# Designing a nanobody against a TerB family protein

The target is a TerB family tellurite resistance protein from Ignavibacteriota.

Target sequence: MELTYKDKSEFLRGFLTLIRKDGAICNYERKMALIIGRHFGFAEDFCIEALDTLLENEYISEAPPVFSNREVARYFISETYNILEQIHELSLAELKWLDSVSQANHIDRRNFPFLLQLSENY

Starting nanobody, numbered sequentially along the chain: QVQLVESGGGLVQAGGSLRLSCAASRSSDRIILMGWYRQAPGKQRELVADILPFGVTNYADSVKGRFTIARDNAKNTAYLQMNSLKPEDTAVYYCNAELLEVLDGSLWGQGTQVTVSS

Here is the predicted structure of the unmutated complex.
């Protein structure tokens, strides 16, 4: 699967949005963001600056990323969930935001078992 | 203490194929990014390919369509399938890994020589 430059940028922005949802960024989340940034070819100093200011930065859009196709979006939702789940249990806010990504990319949430708990009670 | 062990290098004729393997030693550390870099004599080390845990890949433009990276998470092993090899692919190939539990630095293998004859 090949990602466009915009897909890579939206992936990084989406991951940064997700990790700041709980109001703190642990060292493992920081390392994951730097790894993702490097993998997609972003400058390390850019990623460090983004992370250092992330909690106060109101200019980073929290809108769900929209990708070039549904397969990229599926990878984003699954990869970010699986990466973060290894660090901590995802909050309701994080799960709701991932669900908003599925909706923005026209993917039925039932493709993601971890989103099924967001039934009509949220 | 995680170590990376490369294998599969060697001498091959142009147009041939090789498969490199990189196995991480037994560890409780979780391996996030695995990849391959190469360095030819007199040149800087350059990225060849890397792969995230669930299969998102990145390739250098010079190898796209010819090389394929894969990983087996259960074995903590990455593979680089190199097809349609050219003399300019001649280099020492180094495995690289980023571990979740190691917050400072990354791991490098010792390198394996790949030589492509014309």
């Amino acid at each position: 699967m090949e990602l466009t430059y915009k897909d890579k940028s939206e992936f990084l922005r989406g991951f940064l949005t997700l990790i700041r949802k709980d109001g703190a960024i642990c060292n493992y989340e920081r390392k994951m963001a730097l790894i993702i940034g490097r993998h997609f070819g972003f400058a390390e100093d850019f990623c460090i600056e983004a992370l250092d200011t992330l909690l106060e930065n109101e200019y980073i859009s929290e809108a769900p990323p929209v990708f070039s196709n549904r397969e990229v979006a599926r990878y984003f939702i699954s990869e970010t969930y699986n990466i973060l789940e290894q660090i901590h249990e995802l909050s309701l806010a994080e799960l709701k935001w991932l669900d908003s990504v599925s909706q923005a990319n026209h993917i039925d949430r039932r493709n993601f078992p971890f989103l099924l708990q967001l039934s009509e009670n949220y | 203490q995680v170590q990376l062990v490369e294998s599969g290098g060697g001498l091959v004729q142009a147009g041939g194929s090789l498969r490199l393997s990189c196995a991480a030693s037994r560890s409780s550390d979780r391996i996030i990014l695995m990849g391959w870099y190469r360095q030819a004599p007199g040149k800087q080390r350059e990225l060849v390919a890397d792969i995230l845990p669930f299969g998102v890949t990145n390739y250098a433009d010079s190898v796209k369509g010819r090389f394929t990276i894969a990983r087996d998470n259960a074995k903590n092993t990455a593979y680089l399938q190199m097809n349609s090899l050219k003399p300019e692919d001649t280099a020492v190939y180094y495995c690289n890994a980023e571990l979740l539990e190691v917050l400072d630095g990354s791991l490098w293998g010792q390198g394996t020589q790949v030589t492509v004859s014309s």

All structures here, and all verdicts on whether binding rises, falls or holds, come from computation rather than measurement.

## Contacts with target His39 and Met32

Q: Where does the I51L variant land relative to the starting design, our first reference?

A: Far below it in predicted binding. The binder's Ile51, in CDR2, only grazes target His39, yet with leucine the complex cannot be modelled reliably. So faint a contact does not explain this; isoleucine's branching may help shape the loop.

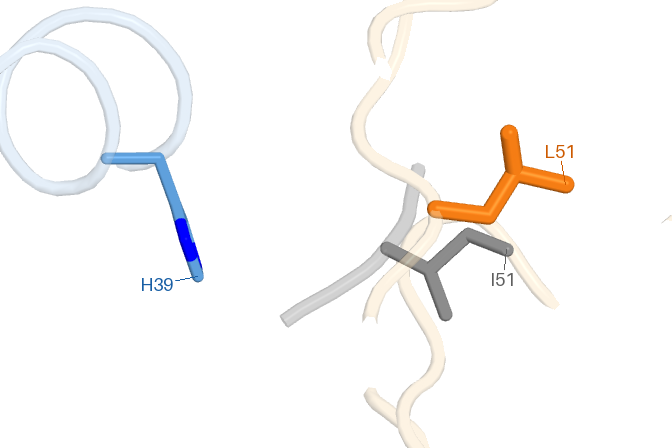
I51L near target His39, with the old side chain in gray, the new one in orange and the target in blue. The close-ups each come from a single predicted structure, whose polar contacts are dashed; the text goes by what most predictions agree on, which may be fewer bonds.

Q: What is the predicted effect of L100M on binding?

A: Neutral. In CDR3, Leu100 rests against target Tyr28, Met32 and Ile87, and methionine keeps the last two. Elsewhere, binder Val56 gains target Leu3 while binder Ile32 loses target Ile35. One flexible hydrophobic side chain seems able to replace another here, and the reference stays.

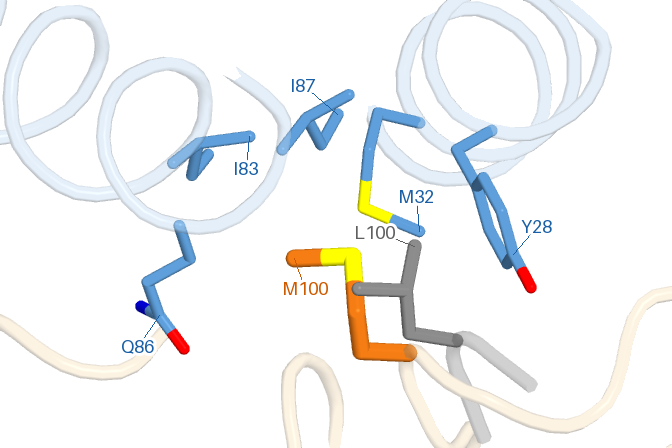
L100M with target Tyr28, Met32, Ile83, Gln86 and Ile87.

Q: Is L52K a neutral change as far as binding goes?

A: No, it is predicted to be highly detrimental. The binder's Leu52 lies against target His39, and lysine leaves no trustworthy bound structure. A charge is probably costly where a nonpolar side chain covers the histidine ring.

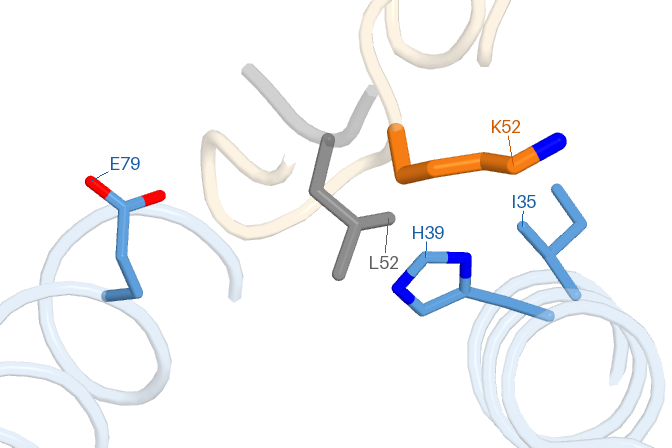
L52K with target Ile35, His39 and Glu79.

Q: How would you summarise the binding consequence of L52E/T57K?

A: Greatly reduced binding is predicted. Glutamate replaces the leucine on target His39, and lysine replaces a CDR2 threonine that just brushes target Met1 and His39. No dependable complex emerges. This fits a dislike of either charge at binder position 52, though T57K may contribute.

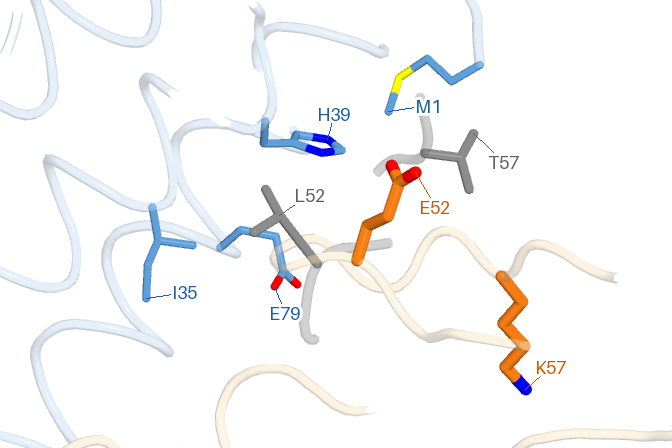
L52E/T57K with target Met1, Ile35, His39 and Glu79.

## The target's aromatic patch and neighbouring helices

Q: Where does V56I/V102D land relative to the reference?

A: On par in predicted binding, so it is not carried forward. The binder's Val56 contacts target His39, Phe40 and Tyr75. Isoleucine trades the His39 packing for Phe11 and Glu79 but retains the backbone hydrogen bond to His39. In CDR3, Asp102 bonds to target Lys31 through its backbone just as valine does, which may be why such a different side chain is tolerated.

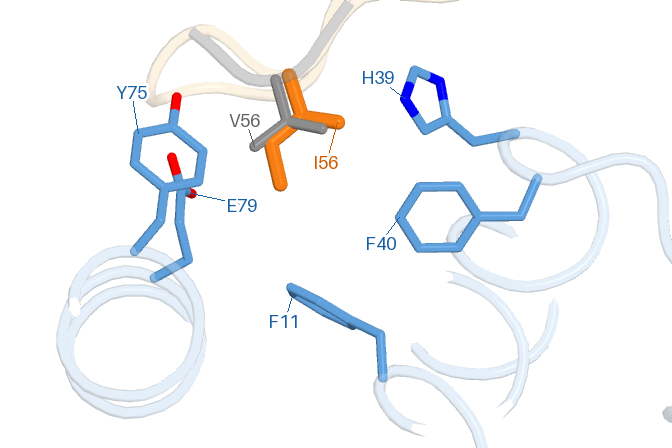
V56I with target Phe11, His39, Phe40, Tyr75 and Glu79.

Q: What does R30L/F54N do to predicted binding?

A: The effect is strongly negative. In CDR1, Arg30 lies against target Gln86 and hydrogen-bonds to its backbone. In CDR2, Phe54 contacts target Glu79 and Asn82. Leucine cannot supply arginine's bond, asparagine offers less surface than a ring, and the variant has no reliable placement. Either substitution could be responsible.

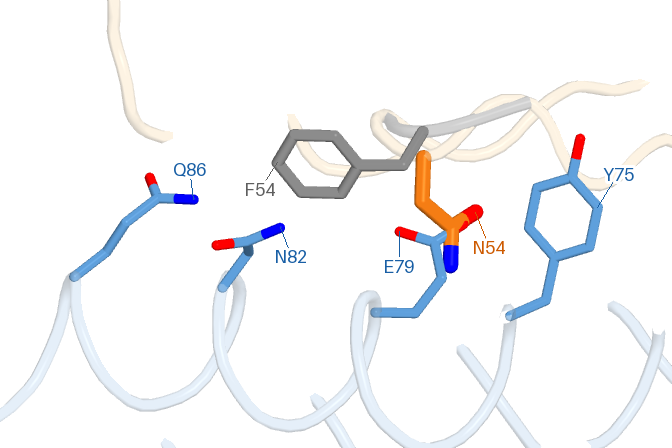
F54N, with the variant overlaid on the earlier design's pose, beside target Tyr75, Glu79, Asn82 and Gln86.

Q: Is I32V/F54Y a neutral change?

A: Yes, it is predicted to be neutral. Shortening CDR1's Ile32 keeps target Met32 but gives up Ile35. The binder's Tyr54 preserves phenylalanine's contacts, adds target Tyr75 and Ser78, and hydrogen-bonds to Asn82. Gain and loss may cancel, or both may matter little. The reference stays.

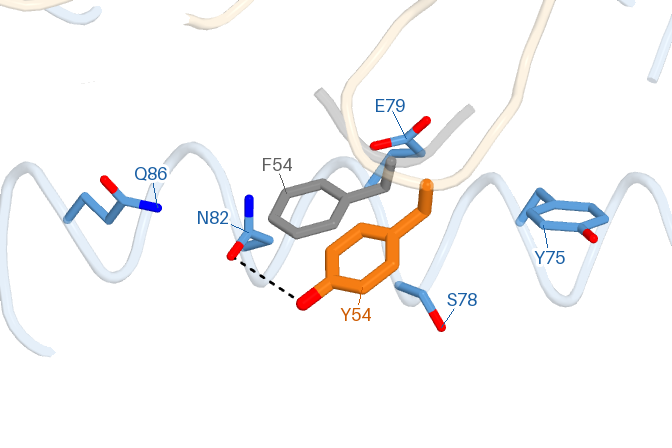
F54Y with target Tyr75, Ser78, Glu79, Asn82 and Gln86.

Q: What is the binding consequence of E98R/L100F?

A: Much weaker predicted binding, with no credible complex. CDR3's Glu98 forms salt bridges with target Lys31 and Arg38, so arginine would put a positive charge beside two others. Repulsion is a plausible cause, but the rigid ring at binder position 100 may also fit poorly among target Tyr28, Met32 and Ile87.

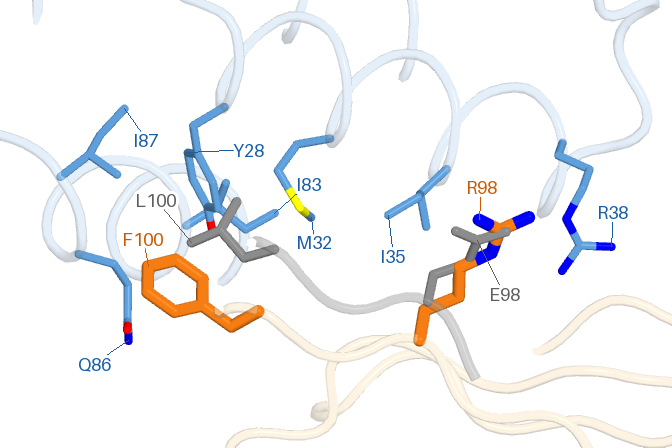
E98R/L100F with target Tyr28, Met32, Ile35, Arg38, Ile83, Gln86 and Ile87.

Q: Where does I32F/V56F land relative to the reference?

A: Above it in predicted binding, and it becomes the new reference. The binder's Phe32 keeps target Met32 and Ile35 and extends to Ile36 and Ile83. Its Phe56 keeps target Phe40, Tyr75 and the backbone bond to His39, adding Met1, Leu3 and Phe11.

Binder Arg30 gains a hydrogen bond to target Tyr28, while binder Glu98 loses its salt bridge to Lys31 and binder Phe54 its backbone bond to Glu79. Broader hydrophobic coverage probably outweighs these losses, though neither ring can be credited alone.

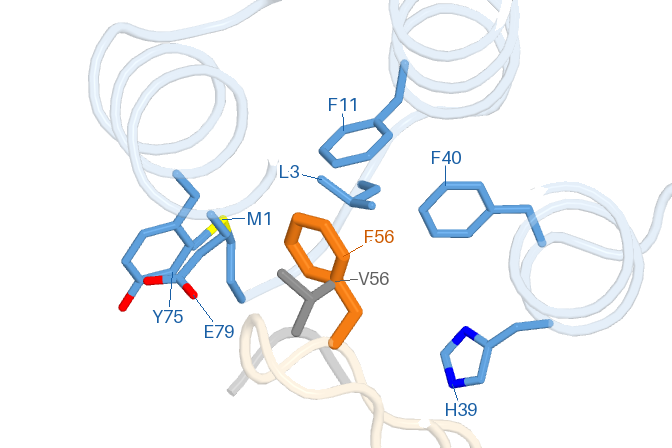
V56F with target Met1, Leu3, Phe11, His39, Phe40, Tyr75 and Glu79.

## CDR1 and CDR2 across the helix faces

Q: What is the predicted effect of F32W/P53V?

A: Negative. The binder's Trp32 still touches target Met32, Ile35 and Ile83 but misses Ile36. In CDR2, Val53 contacts target Ile83 as proline does. Binder Glu98 regains its salt bridge, and binder Arg30 loses its bond to target Tyr28. The larger ring may seat less well, or the loop may need proline's rigidity.

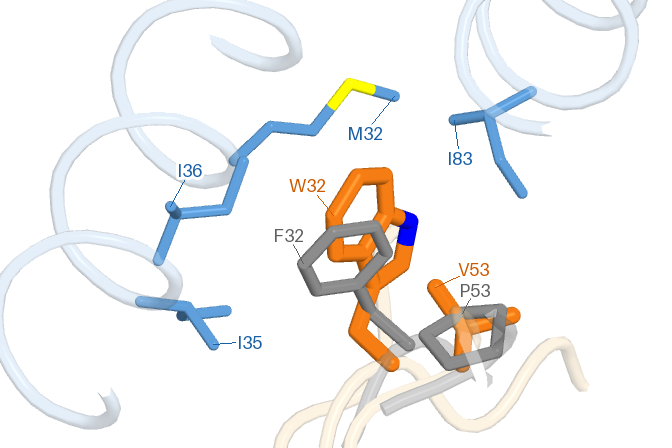
F32W/P53V with target Met32, Ile35, Ile36 and Ile83.

Q: Is R30N/L52K neutral for binding?

A: No, the prediction is severely detrimental, and no bound arrangement is dependable. Asparagine shortens the binder arginine that bonds to target Tyr28 and the Gln86 backbone, while lysine again replaces the leucine on target His39. L52K alone had a similar effect on the starting design, so this step says little about Asn30.

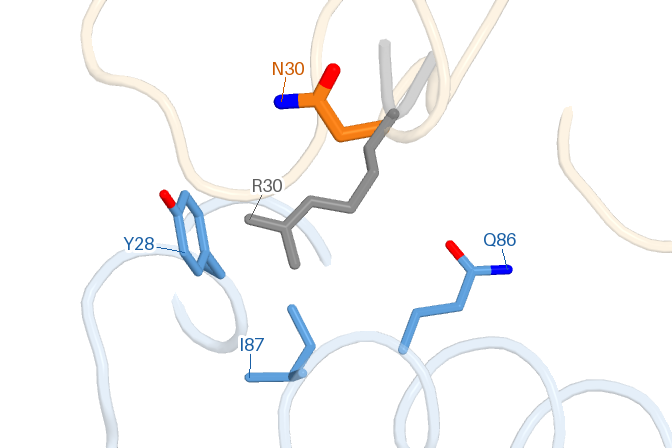
R30N, with the variant overlaid on the earlier design's pose, beside target Tyr28, Gln86 and Ile87.

Q: How would you summarise the consequence of F56D?

A: Greatly enhanced predicted binding, making this the new reference. The binder's Asp56 gives up target Met1, Phe11, Phe40 and Tyr75. It keeps Leu3 and the backbone bond to His39, and adds a side-chain hydrogen bond to that histidine.

The nanobody also shifts. Its Phe32 reaches target Glu79, its Leu33 meets His39 and its Leu52 meets Phe40, while its Arg30 leaves Tyr28. This single substitution suggests that a well-placed polar bond, with the repositioning that accompanies it, is worth more here than a large hydrophobic surface.

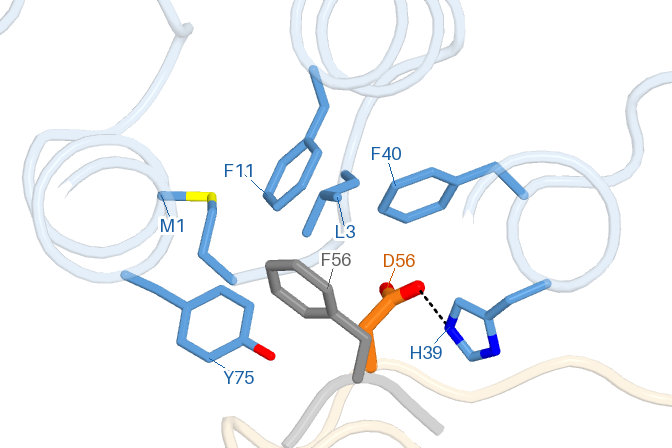
F56D with target Met1, Leu3, Phe11, His39, Phe40 and Tyr75.

Q: Where does F32I/I51T land relative to the reference?

A: Far below it in predicted binding. Back at isoleucine, binder position 32 keeps target Met32 and Ile35 but loses Ile36, Glu79 and Ile83. Binder Thr51, like isoleucine, hardly touches target His39. The nanobody moves, and its Leu52, Pro53 and Phe54 lose target Phe40, Tyr75 and Leu3, respectively. Losing the ring is a plausible cause, but position 51 has already proved sensitive.

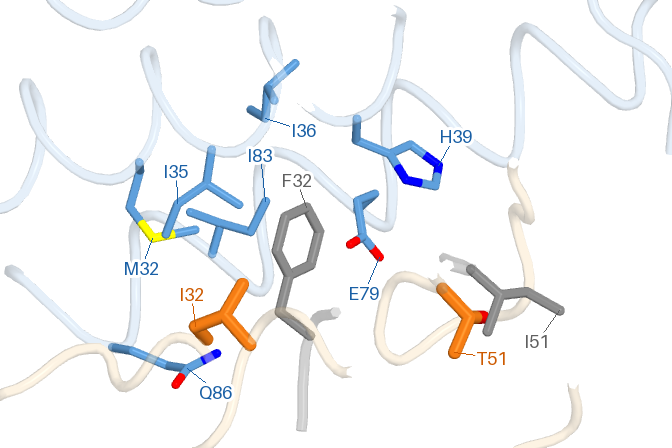
F32I/I51T with target Met32, Ile35, Ile36, His39, Glu79, Ile83 and Gln86.

## Polar neighbours of target His39

Q: What is the effect of N58S on predicted binding?

A: Neutral. CDR2's Asn58 rests against target His39; serine does too, and also hydrogen-bonds to its backbone. Binder Asp50 gains a salt bridge with target Arg38. These extra bonds bring no clear benefit, perhaps because water competes for the same groups. The reference stays.

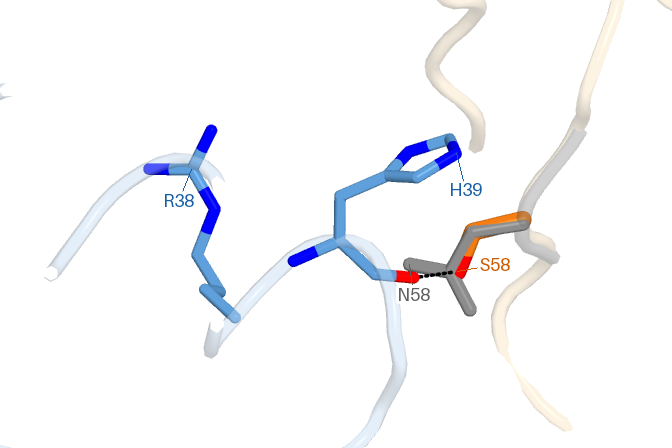
N58S with target Arg38 and His39.

Q: Is D50G/L99K a neutral change?

A: No, it is predicted to be detrimental. CDR2's Asp50 hydrogen-bonds to target His39, which glycine scarcely reaches. CDR3's Leu99 only skims target Lys31 and Met32, and lysine finds no lasting contact. The lost bond is the likelier explanation, although added positive charge near target Lys31 could also matter.

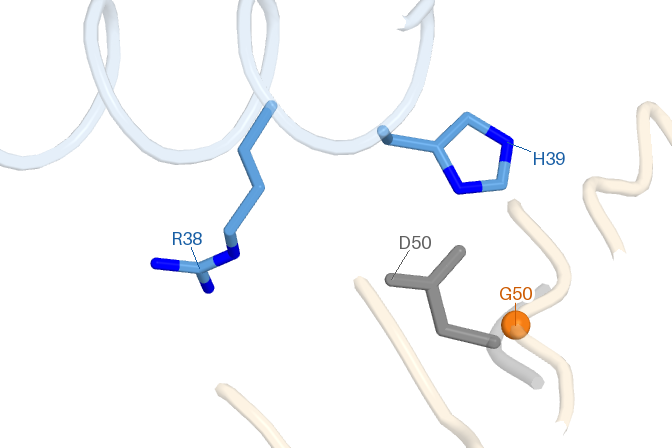
D50G with target Arg38 and His39.

## The surface around target Tyr28 and Gln86

Q: What is the binding consequence of R30Y/V102Y?

A: Sharply reduced binding is predicted. The binder's Arg30 now touches target Asn82; tyrosine adds Ile83, Gln86 and a hydrogen bond to Glu79. The binder's Val102 nestles against target Tyr28, Gln86 and Ile87, whereas Tyr102 leaves all three and makes a backbone bond to Lys31. CDR3 appears to rearrange, and losing valine's packing may cost more than the new contacts return. The two substitutions cannot be separated.

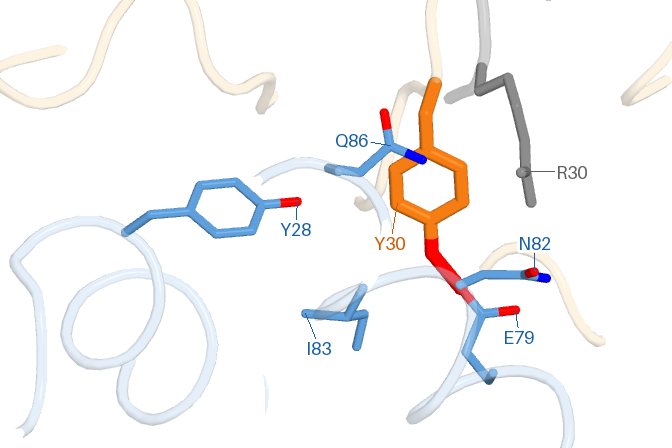
R30Y with target Tyr28, Glu79, Asn82, Ile83 and Gln86.

Q: Where does D56V/L100W land relative to the reference?

A: Far below it in predicted binding. The binder's Val56 touches target Phe40 and keeps the backbone bond to His39, but loses Leu3 and the side-chain bond. Its Trp100 contacts target Ile83 and Gln86 as leucine does, adding a backbone bond to Tyr28. Binder Phe32, Leu52 and Pro53 each lose a contact. The result fits an important role for Asp56, though tryptophan's bulk may share the blame.

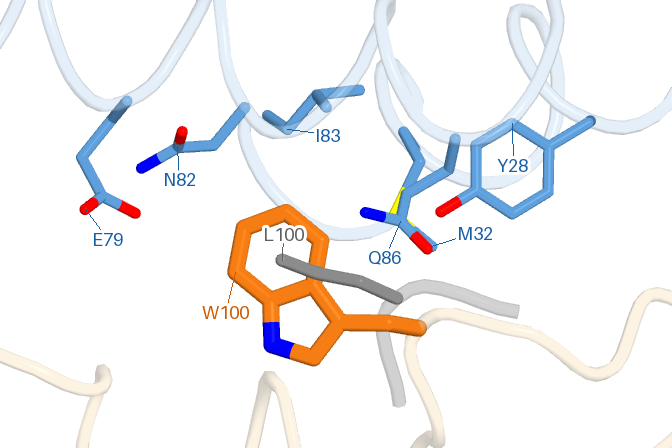
L100W with target Tyr28, Met32, Glu79, Asn82, Ile83 and Gln86.

## The resulting design

The best design overall comes from the F56D step and differs from the start by I32F/V56D. Its interface is modelled with confidence, and its predicted binding is far better than that of the starting nanobody.

Final sequence: QVQLVESGGGLVQAGGSLRLSCAASRSSDRIFLMGWYRQAPGKQRELVADILPFGDTNYADSVKGRFTIARDNAKNTAYLQMNSLKPEDTAVYYCNAELLEVLDGSLWGQGTQVTVSS

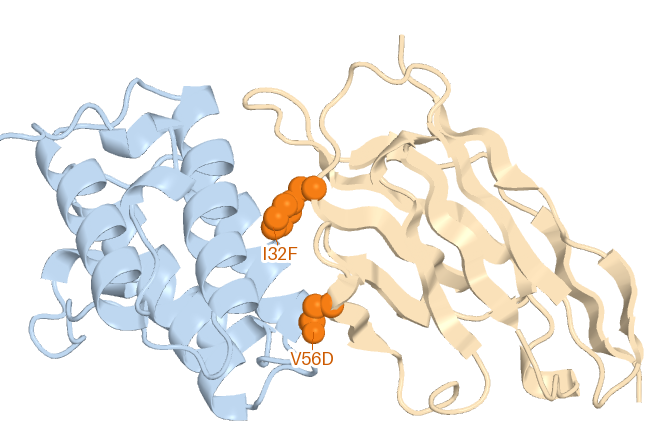
The whole final complex, with the target in pale blue, the binder in pale orange and the side chains that differ from the start as orange spheres.

## What this target wants from a binder

The predictions favor surrounding target His39 with both polar and nonpolar partners. Binder Asp50 and Asp56 supply hydrogen bonds, while Leu33 and Leu52 supply hydrophobic cover. Aspartate at 56 has the clearest support, and either asparagine or serine serves at 58.

They also favor phenylalanine at binder position 32, spanning target Met32, Ile35, Ile36 and Ile83, although it was never changed alone. Binder Pro53 and Phe54 cover target Tyr75, with Phe54 also reaching Leu3. In CDR3, the modest hydrophobic side chains of Leu100 and Val102 cover the region of target Tyr28, Ile83, Gln86 and Ile87.

The predictions argue against charging binder position 52 or replacing Ile51. With less certainty, because these substitutions came in pairs, they disfavor removing Arg30 or Asp50, reversing the charge of Glu98, and placing tryptophan at 32 or bulky rings at 100 and 102. Extra contacts alone do not ensure better predicted binding.